# Reading the interface between a minibinder and Cas2

The surface this binder covers centers on a β-sheet, where exposed leucine, methionine and valine side chains lie beside a group of charged and polar ones. It extends over neighboring loops to a short, largely hydrophobic helix near the C-terminus. The target is the CRISPR-associated endoribonuclease Cas2 from Micrococcales, and the binder is a 77-residue miniprotein that meets it mainly through two helices and an N-terminal loop.

Target sequence: MADPVWLLLMFDLPVVTKSQRREATQYRKMLLDFGFDQVQLSVYCKYVINASGLRSIVRPIKHQIPLEGQVRVLQLTDTQWASQYRFWGPASQDPEKRPEALELFDTWDLPGSA

Starting binder: SSLLDGIDLSGLTFSELMQILYEVTDEQDKNYKFIKDHDDKETDAVKAKEKANKPLRKFKQRTMDAMIAYVKQQENQ

Backbone model:
Amino acid sequence: MADPVWLLLMFDLPVVTKSQRREATQYRKMLLDFGFDQVQLSVYCKYVINASGLRSIVRPIKHQIPLEGQVRVLQLTDTQWASQYRFWGPASQDPEKRPEALELFDTWDLPGSA
Amino acid sequence: SSLLDGIDLSGLTFSELMQILYEVTDEQDKNYKFIKDHDDKETDAVKAKEKANKPLRKFKQRTMDAMIAYVKQQENQ
């Protein structure tokens, strides 16, 4: 029996048209029906006690990807999973090497941010 | 190209990549909410939001790929 794992499912589905938004909603509902928990609108997780059963979980998820959708599934250790819940405020953590992308998103909507 | 194309994702920790994923997804969702609230009308404002989402989608895919690479690198060590 394989060790337990966290599944982290990340997707990018087209949602411009009404039909695309309905398909994305249906996909999210399917993930919930399979026992995933929503972490964010396009990020889902599931703790799998027996990793030998992963094919039965992953196969239908791949089969139902909407047209032009992309889905990535990662298997994570408990340590990797725990690291994603560590949140840092700019003043309370080590900010000396903050990723450039996060600085960009802080000002994304401000005038002249382009 | 956009400002996002020049951002280097190498050398980041998994938690930093996850935070970046959340930020790009949130911006993408704001733009799609704007389009939905305007009932998919093809106004200049809606077209601007659709255009803005293209580089965000590309960057989101780069971020997801970087997370996969991070996990693969740990498995090989």

The structures and outcomes described here are all computed, and none has been checked by experiment. Each variant is compared with the parent sequence, meaning the best design up to that point. Substitutions are always in the binder, and target residues are marked as belonging to the target or to Cas2.

## The sheet face and its borders

L21M is disfavored by the calculation. In the parent, L21 on helix 1 rests against M10 and V43 of the Cas2 sheet. The variant has no reliable modelled pose, so its contacts are unknown, but a flexible methionine may fill this spot less well than a compact, branched leucine.

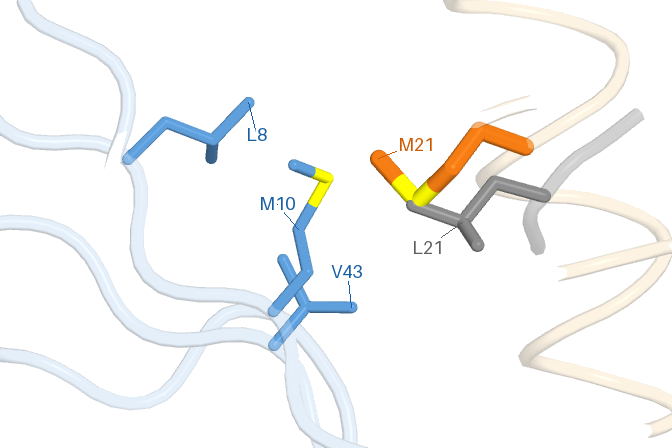
L21M beside target L8, M10 and V43, with the old side chain in gray, the new one in orange and target residues in blue. Only one of the repeated predictions is pictured each time, with dashes for its possible hydrogen bonds; the text counts only contacts that most of the models share.

I7A is neutral by the score. I7, in the N-terminal loop, lies against target E100 and A101, whereas alanine only grazes target A101 and L104. Binder L4 also loses contacts, while binder E27 gains a hydrogen bond to target W108. A large side chain seems dispensable here, but a tie does not replace the parent sequence.

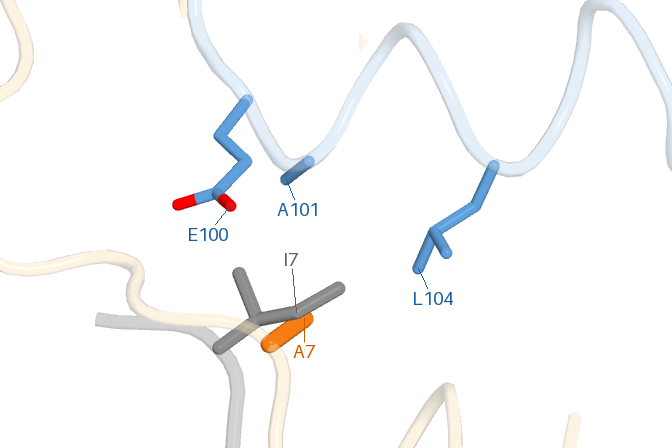
I7A with target E100, A101 and L104.

Q74E is predicted to leave the stability of the complex about the same and is not kept. Near the end of helix 2, glutamine and glutamate both hydrogen-bond to target Q80. Either can accept a bond from an amide, which may explain why the added charge is tolerated.

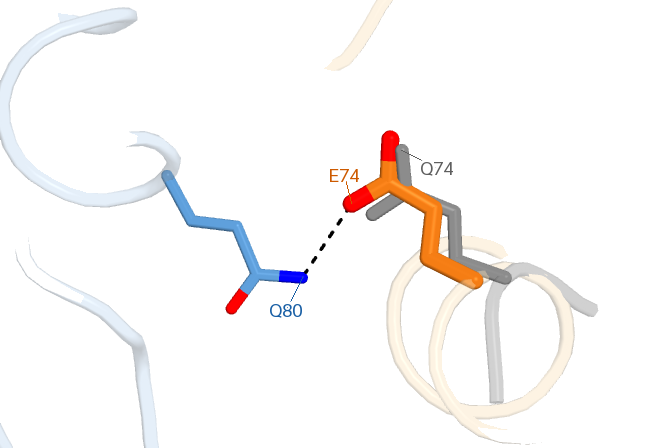
Q74E next to target Q80.

R57F is predicted to destabilize the complex. From helix 2, R57 lies against target D12, forms a salt bridge with it and hydrogen-bonds to the backbone of target E68. The variant cannot be placed with confidence, but phenylalanine can supply neither polar interaction, a likely reason for the loss.

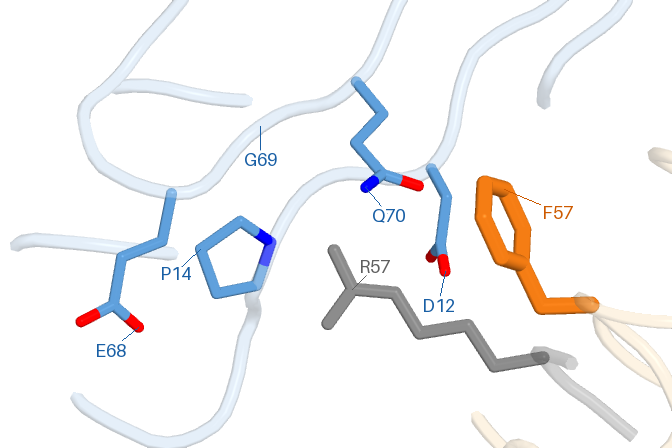
R57F among target D12, P14, E68, G69 and Q70.

## The target's C-terminal helix and the aspartate on its sheet

I20P is strongly disfavored by the calculation. I20 sits within helix 1 and touches target A101 and L102. No dependable pose emerges for the variant. Proline lacks the backbone NH that a helix needs, so it probably distorts helix 1 as well as removing the isoleucine's packing.

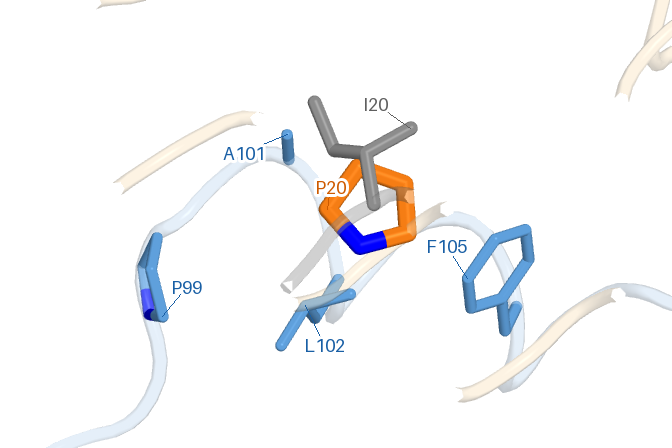
I20P with target P99, A101, L102 and F105.

The pair L3E and R57Y is far inferior by the score. In the parent, loop residue L3 contacts target L104 and A114, and R57 pairs with target D12. One substitution puts a charge at a hydrophobic contact, and the other takes the charge out of a salt bridge. The variant's structure is uncertain, and this result alone cannot divide the blame.

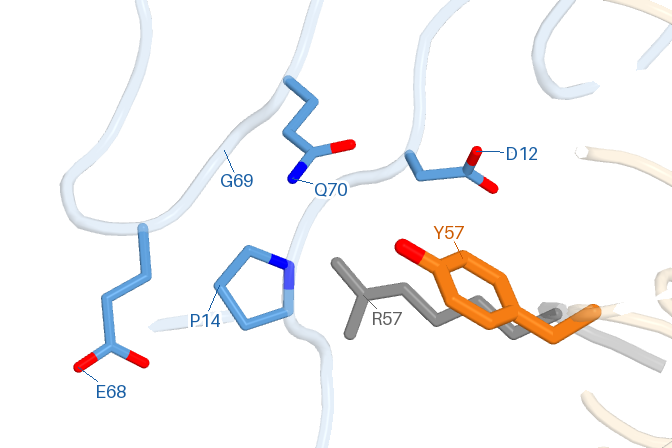
R57Y, from the variant with L3E, near target D12, P14, E68, G69 and Q70.

F59L is neither favored nor disfavored, so the parent stands. F59 on helix 2 reaches target A101 and F105, while leucine keeps only the F105 contact. The aromatic ring appears unnecessary when another hydrophobic side chain takes its place.

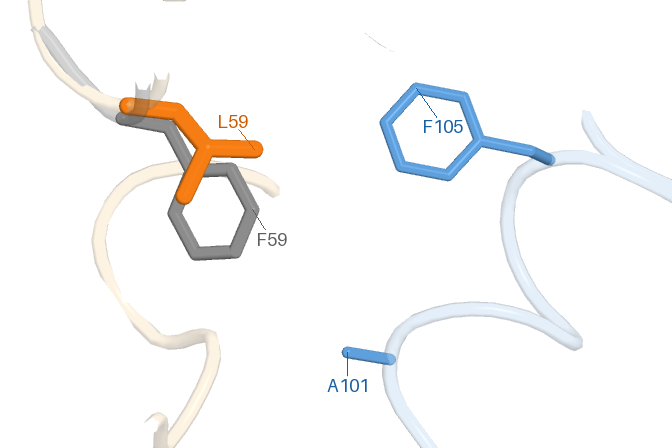
F59L facing target A101 and F105.

Combining L3V with R57Y is predicted to destabilize the complex. Valine shortens the side chain that meets target L104 and A114, and tyrosine cannot form the salt bridge to target D12, though no trustworthy pose shows what replaces these contacts. The penalty is smaller than with L3E and R57Y, suggesting that, alongside Y57, position 3 tolerates a hydrophobic residue better than an acid.

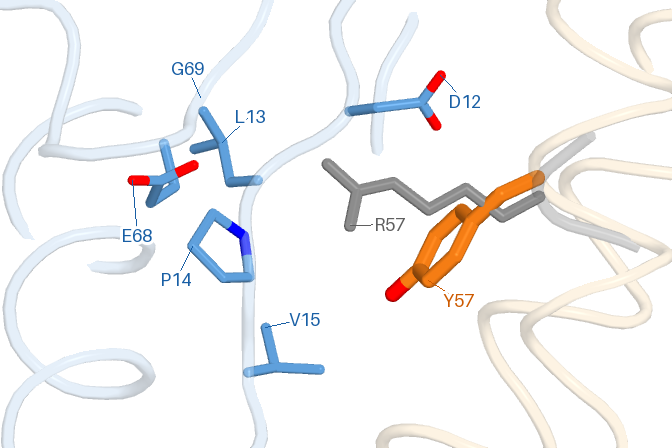
R57Y, from the variant with L3V, near target D12, L13, P14, V15, E68 and G69.

## The middle of the sheet

T25K is predicted to destabilize the complex severely. T25 on helix 1 sits against target Q40, and the lysine variant has no convincing placement. A long, charged side chain may be hard to fit and keep hydrated where the helix runs close to the sheet.

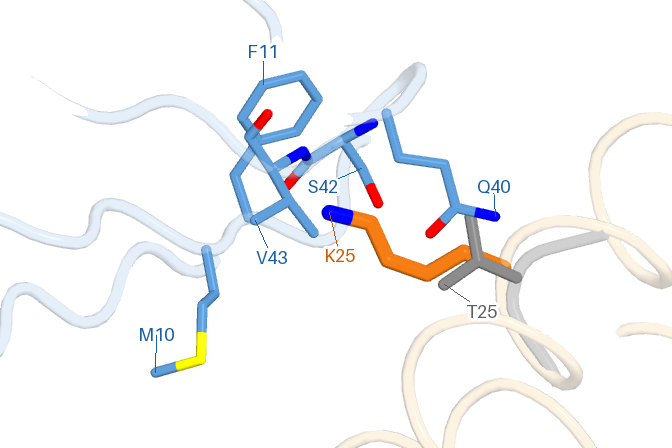
T25K laid onto the parent's pose, with target M10, F11, Q40, S42 and V43.

L21Y together with V24M is heavily disfavored by the calculation. The parent's L21 contacts target M10 and V43, and V24, a turn along helix 1, contacts target F105. Both replacements are larger, so crowding is plausible, but the pose is unreliable and neither substitution is tested alone.

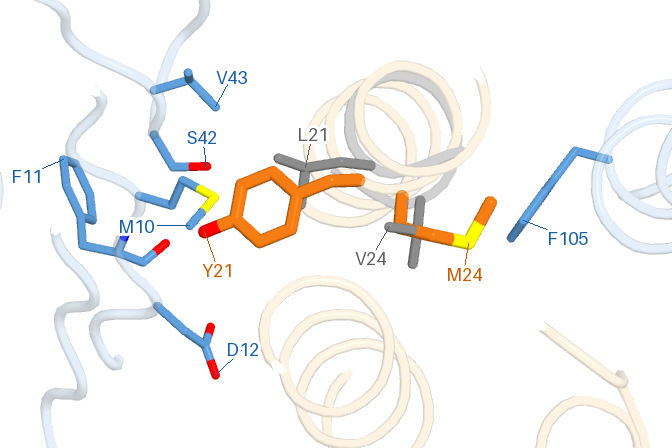
L21Y and V24M laid onto the parent's pose, with target M10, F11, D12, S42, V43 and F105.

K60A is about level with the parent by the score and is not adopted. K60 on helix 2 forms a salt bridge with target D12 and hydrogen-bonds to target S42 and the backbone of target F11. Alanine gives these up and touches target M10, while several helix 1 contacts rearrange. The contacts do not readily explain the tie, although the lysine's bonds may only just repay the cost of burying its charge.

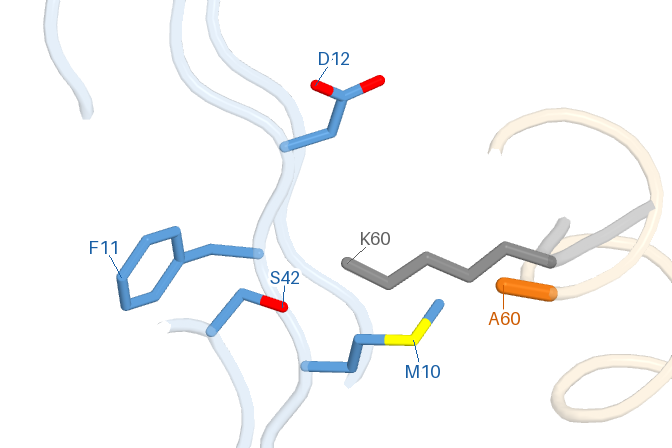
K60A with target M10, F11, D12 and S42.

## Along the target's C-terminal segment

I20L makes no appreciable difference to the calculation. Leucine retains the contacts with target A101 and L102 and adds target F105, while binder I7, L56 and F59 each lose a contact in the same region. Unlike proline, leucine suits a helix, and it seems simply to redistribute the packing. The parent keeps I20.

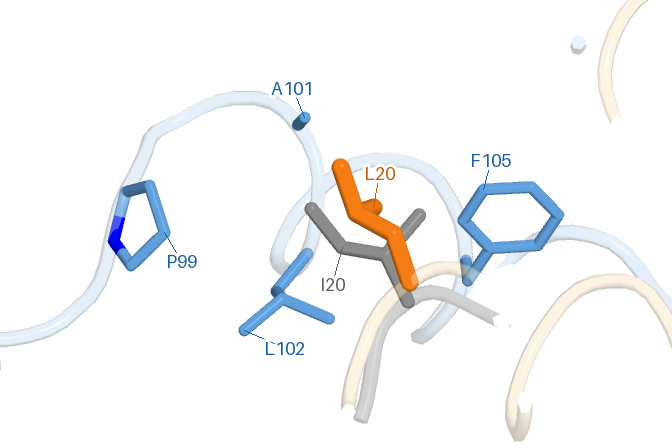
I20L beside target P99, A101, L102 and F105.

L3M is predicted to be neutral for the complex and is also left out. Methionine holds on to target L104 but loses target A114. This fits the idea that position 3 benefits from hydrophobic character without needing one exact shape.

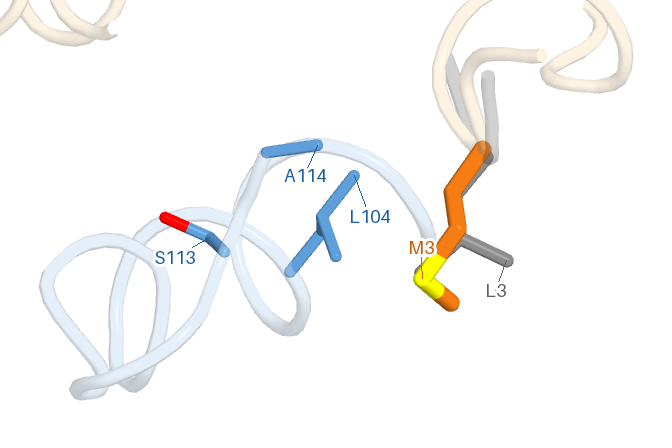
L3M near target L104, S113 and A114.

E16Q with K30Y is favored by the calculation, and this variant becomes the parent sequence. Early in helix 1, Q16 keeps the glutamate's contact with target P99 and adds a hydrogen bond to the backbone of target K97. Farther along, K30 only brushes target D109, whereas Y30 lies against target W108. Binder T13 also gains a hydrogen bond to target E96, though binder L4 loses packing. An amide can donate a bond that a carboxylate cannot, and tyrosine offers tryptophan a broad surface, so either substitution or both could be responsible.

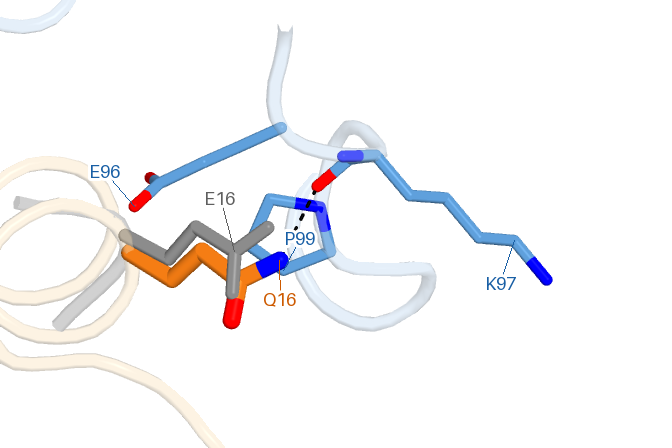
E16Q with target E96, K97 and P99.

## Where helix 2 crosses the sheet

The combination of L4F and V71A is far inferior to this parent by the score. Loop residue L4 now makes only glancing contact with target L104 and F105, while V71 on helix 2 covers target L74 and L76. Alanine might leave those leucines exposed, or phenylalanine might crowd the loop. With no credible pose and no single substitutions to compare, the cause stays open.

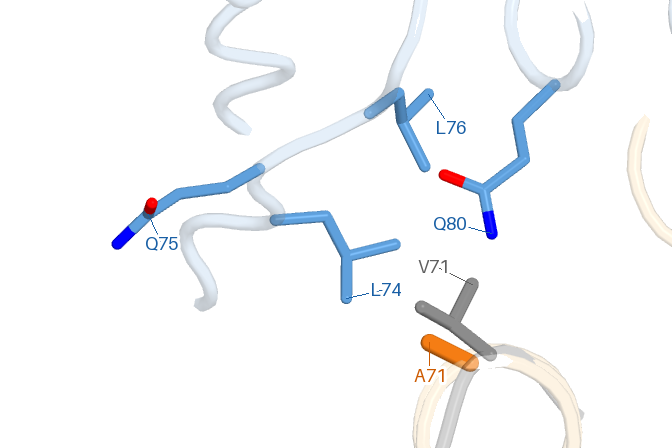
V71A laid onto the parent's pose, with target L74, Q75, L76 and Q80.

Q74N is essentially equivalent by the score and is not carried forward. The shorter asparagine loses the hydrogen bond to target Q80 and scarcely reaches that residue. Taken with Q74E, this suggests a permissive position whose hydrogen bond contributes little.

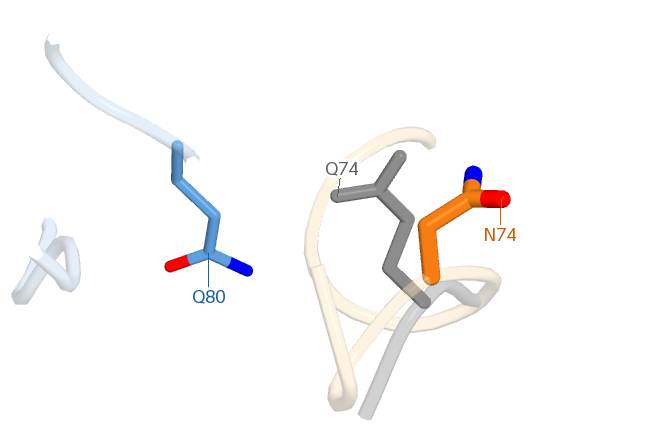
Q74N next to target Q80.

D65E is predicted to destabilize the complex greatly. D65 on helix 2 forms a salt bridge with target R72, and the glutamate variant yields no dependable arrangement. Because the charge is unchanged, the extra methylene may spoil the geometry of the pair, although the contacts alone do not account for so large an effect.

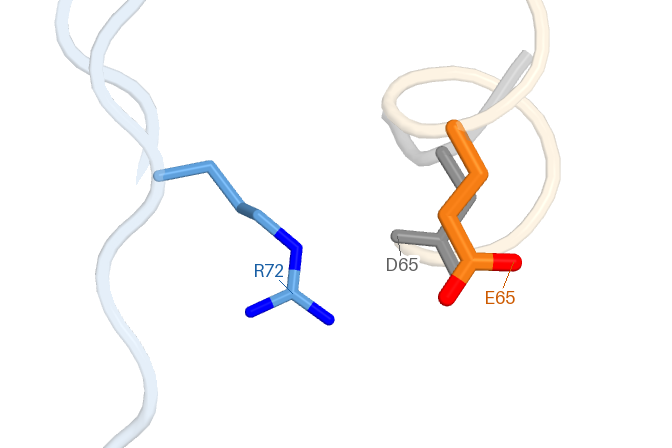
D65E facing target R72.

Q61L is strongly favored by the calculation and joins the parent sequence. Q61 on helix 2 hydrogen-bonds to target D12 and rests on target Q70, and leucine keeps only the Q70 contact. Elsewhere, binder L4 and L56 gain contact with target W108, and binder K36 with target R21. Leucine favors helices and costs less to remove from water than glutamine, which may outweigh a bond to an aspartate that binder R57 and K60 can also satisfy.

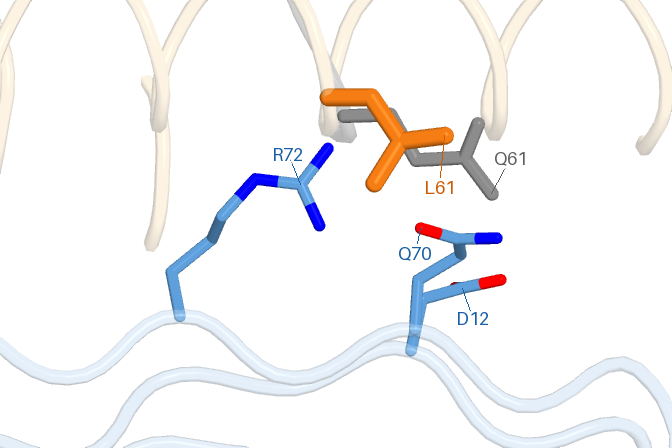
Q61L among target D12, Q70 and R72.

## Helix 1 at the edge of the sheet

D26K is predicted to stabilize the complex and is kept. D26 hydrogen-bonds to target Q40, whereas lysine merely skims target L41. Around it, the backbone hydrogen bond to target Q40 passes from binder Y22 to binder M18, and Y22 moves its packing from target V43 to L41. The lysine's own contact explains little, so the benefit may come from helix 1 settling differently once the aspartate is gone.

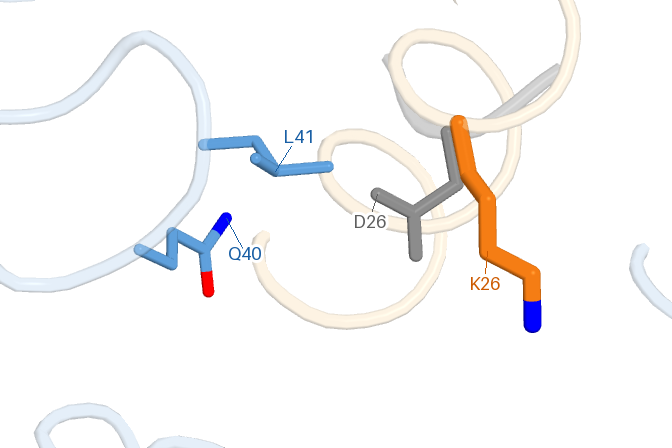
D26K beside target Q40 and L41.

## The interface as a whole

The best design carries E16Q, D26K, K30Y and Q61L. It is far superior to the starting binder by the score, and its interface is modelled with confidence.

Final binder: SSLLDGIDLSGLTFSQLMQILYEVTKEQDYNYKFIKDHDDKETDAVKAKEKANKPLRKFKLRTMDAMIAYVKQQENQ

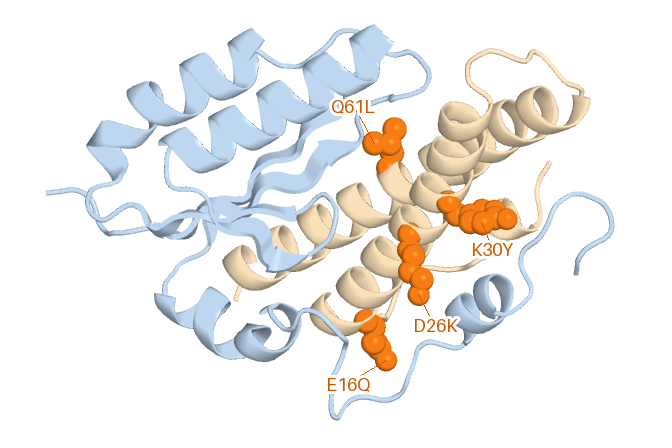
The final complex, with Cas2 in pale blue, the binder in pale orange and the side chains that differ from the start as orange spheres.

The predictions favor a binder that covers the Cas2 sheet with well-fitted hydrophobic side chains. L21, M64 and M67 meet target M10, while F14, I68 and V71 meet target L74. Of these, only position 21 is varied alone, and leucine is preferred to methionine. Beside that patch, the calculation favors arginine at 57 for target D12, aspartate at 65 for target R72, and leucine at 61 against target Q70.

Along the target's C-terminal segment, the predictions favor a helix-compatible aliphatic residue at 20, probably a hydrophobic one at 3, and Q16 and Y30 as a pair. At the sheet's edge, they prefer lysine to aspartate at 26. Positions 7, 59, 60 and 74 tolerate the replacements tried, even where contacts disappear.

The changes to avoid, by these predictions, are proline at 20, lysine at 25, added bulk at 21 and 24 together, an aromatic residue in place of R57, L4F combined with V71A, and even the modest lengthening of D65 to glutamate.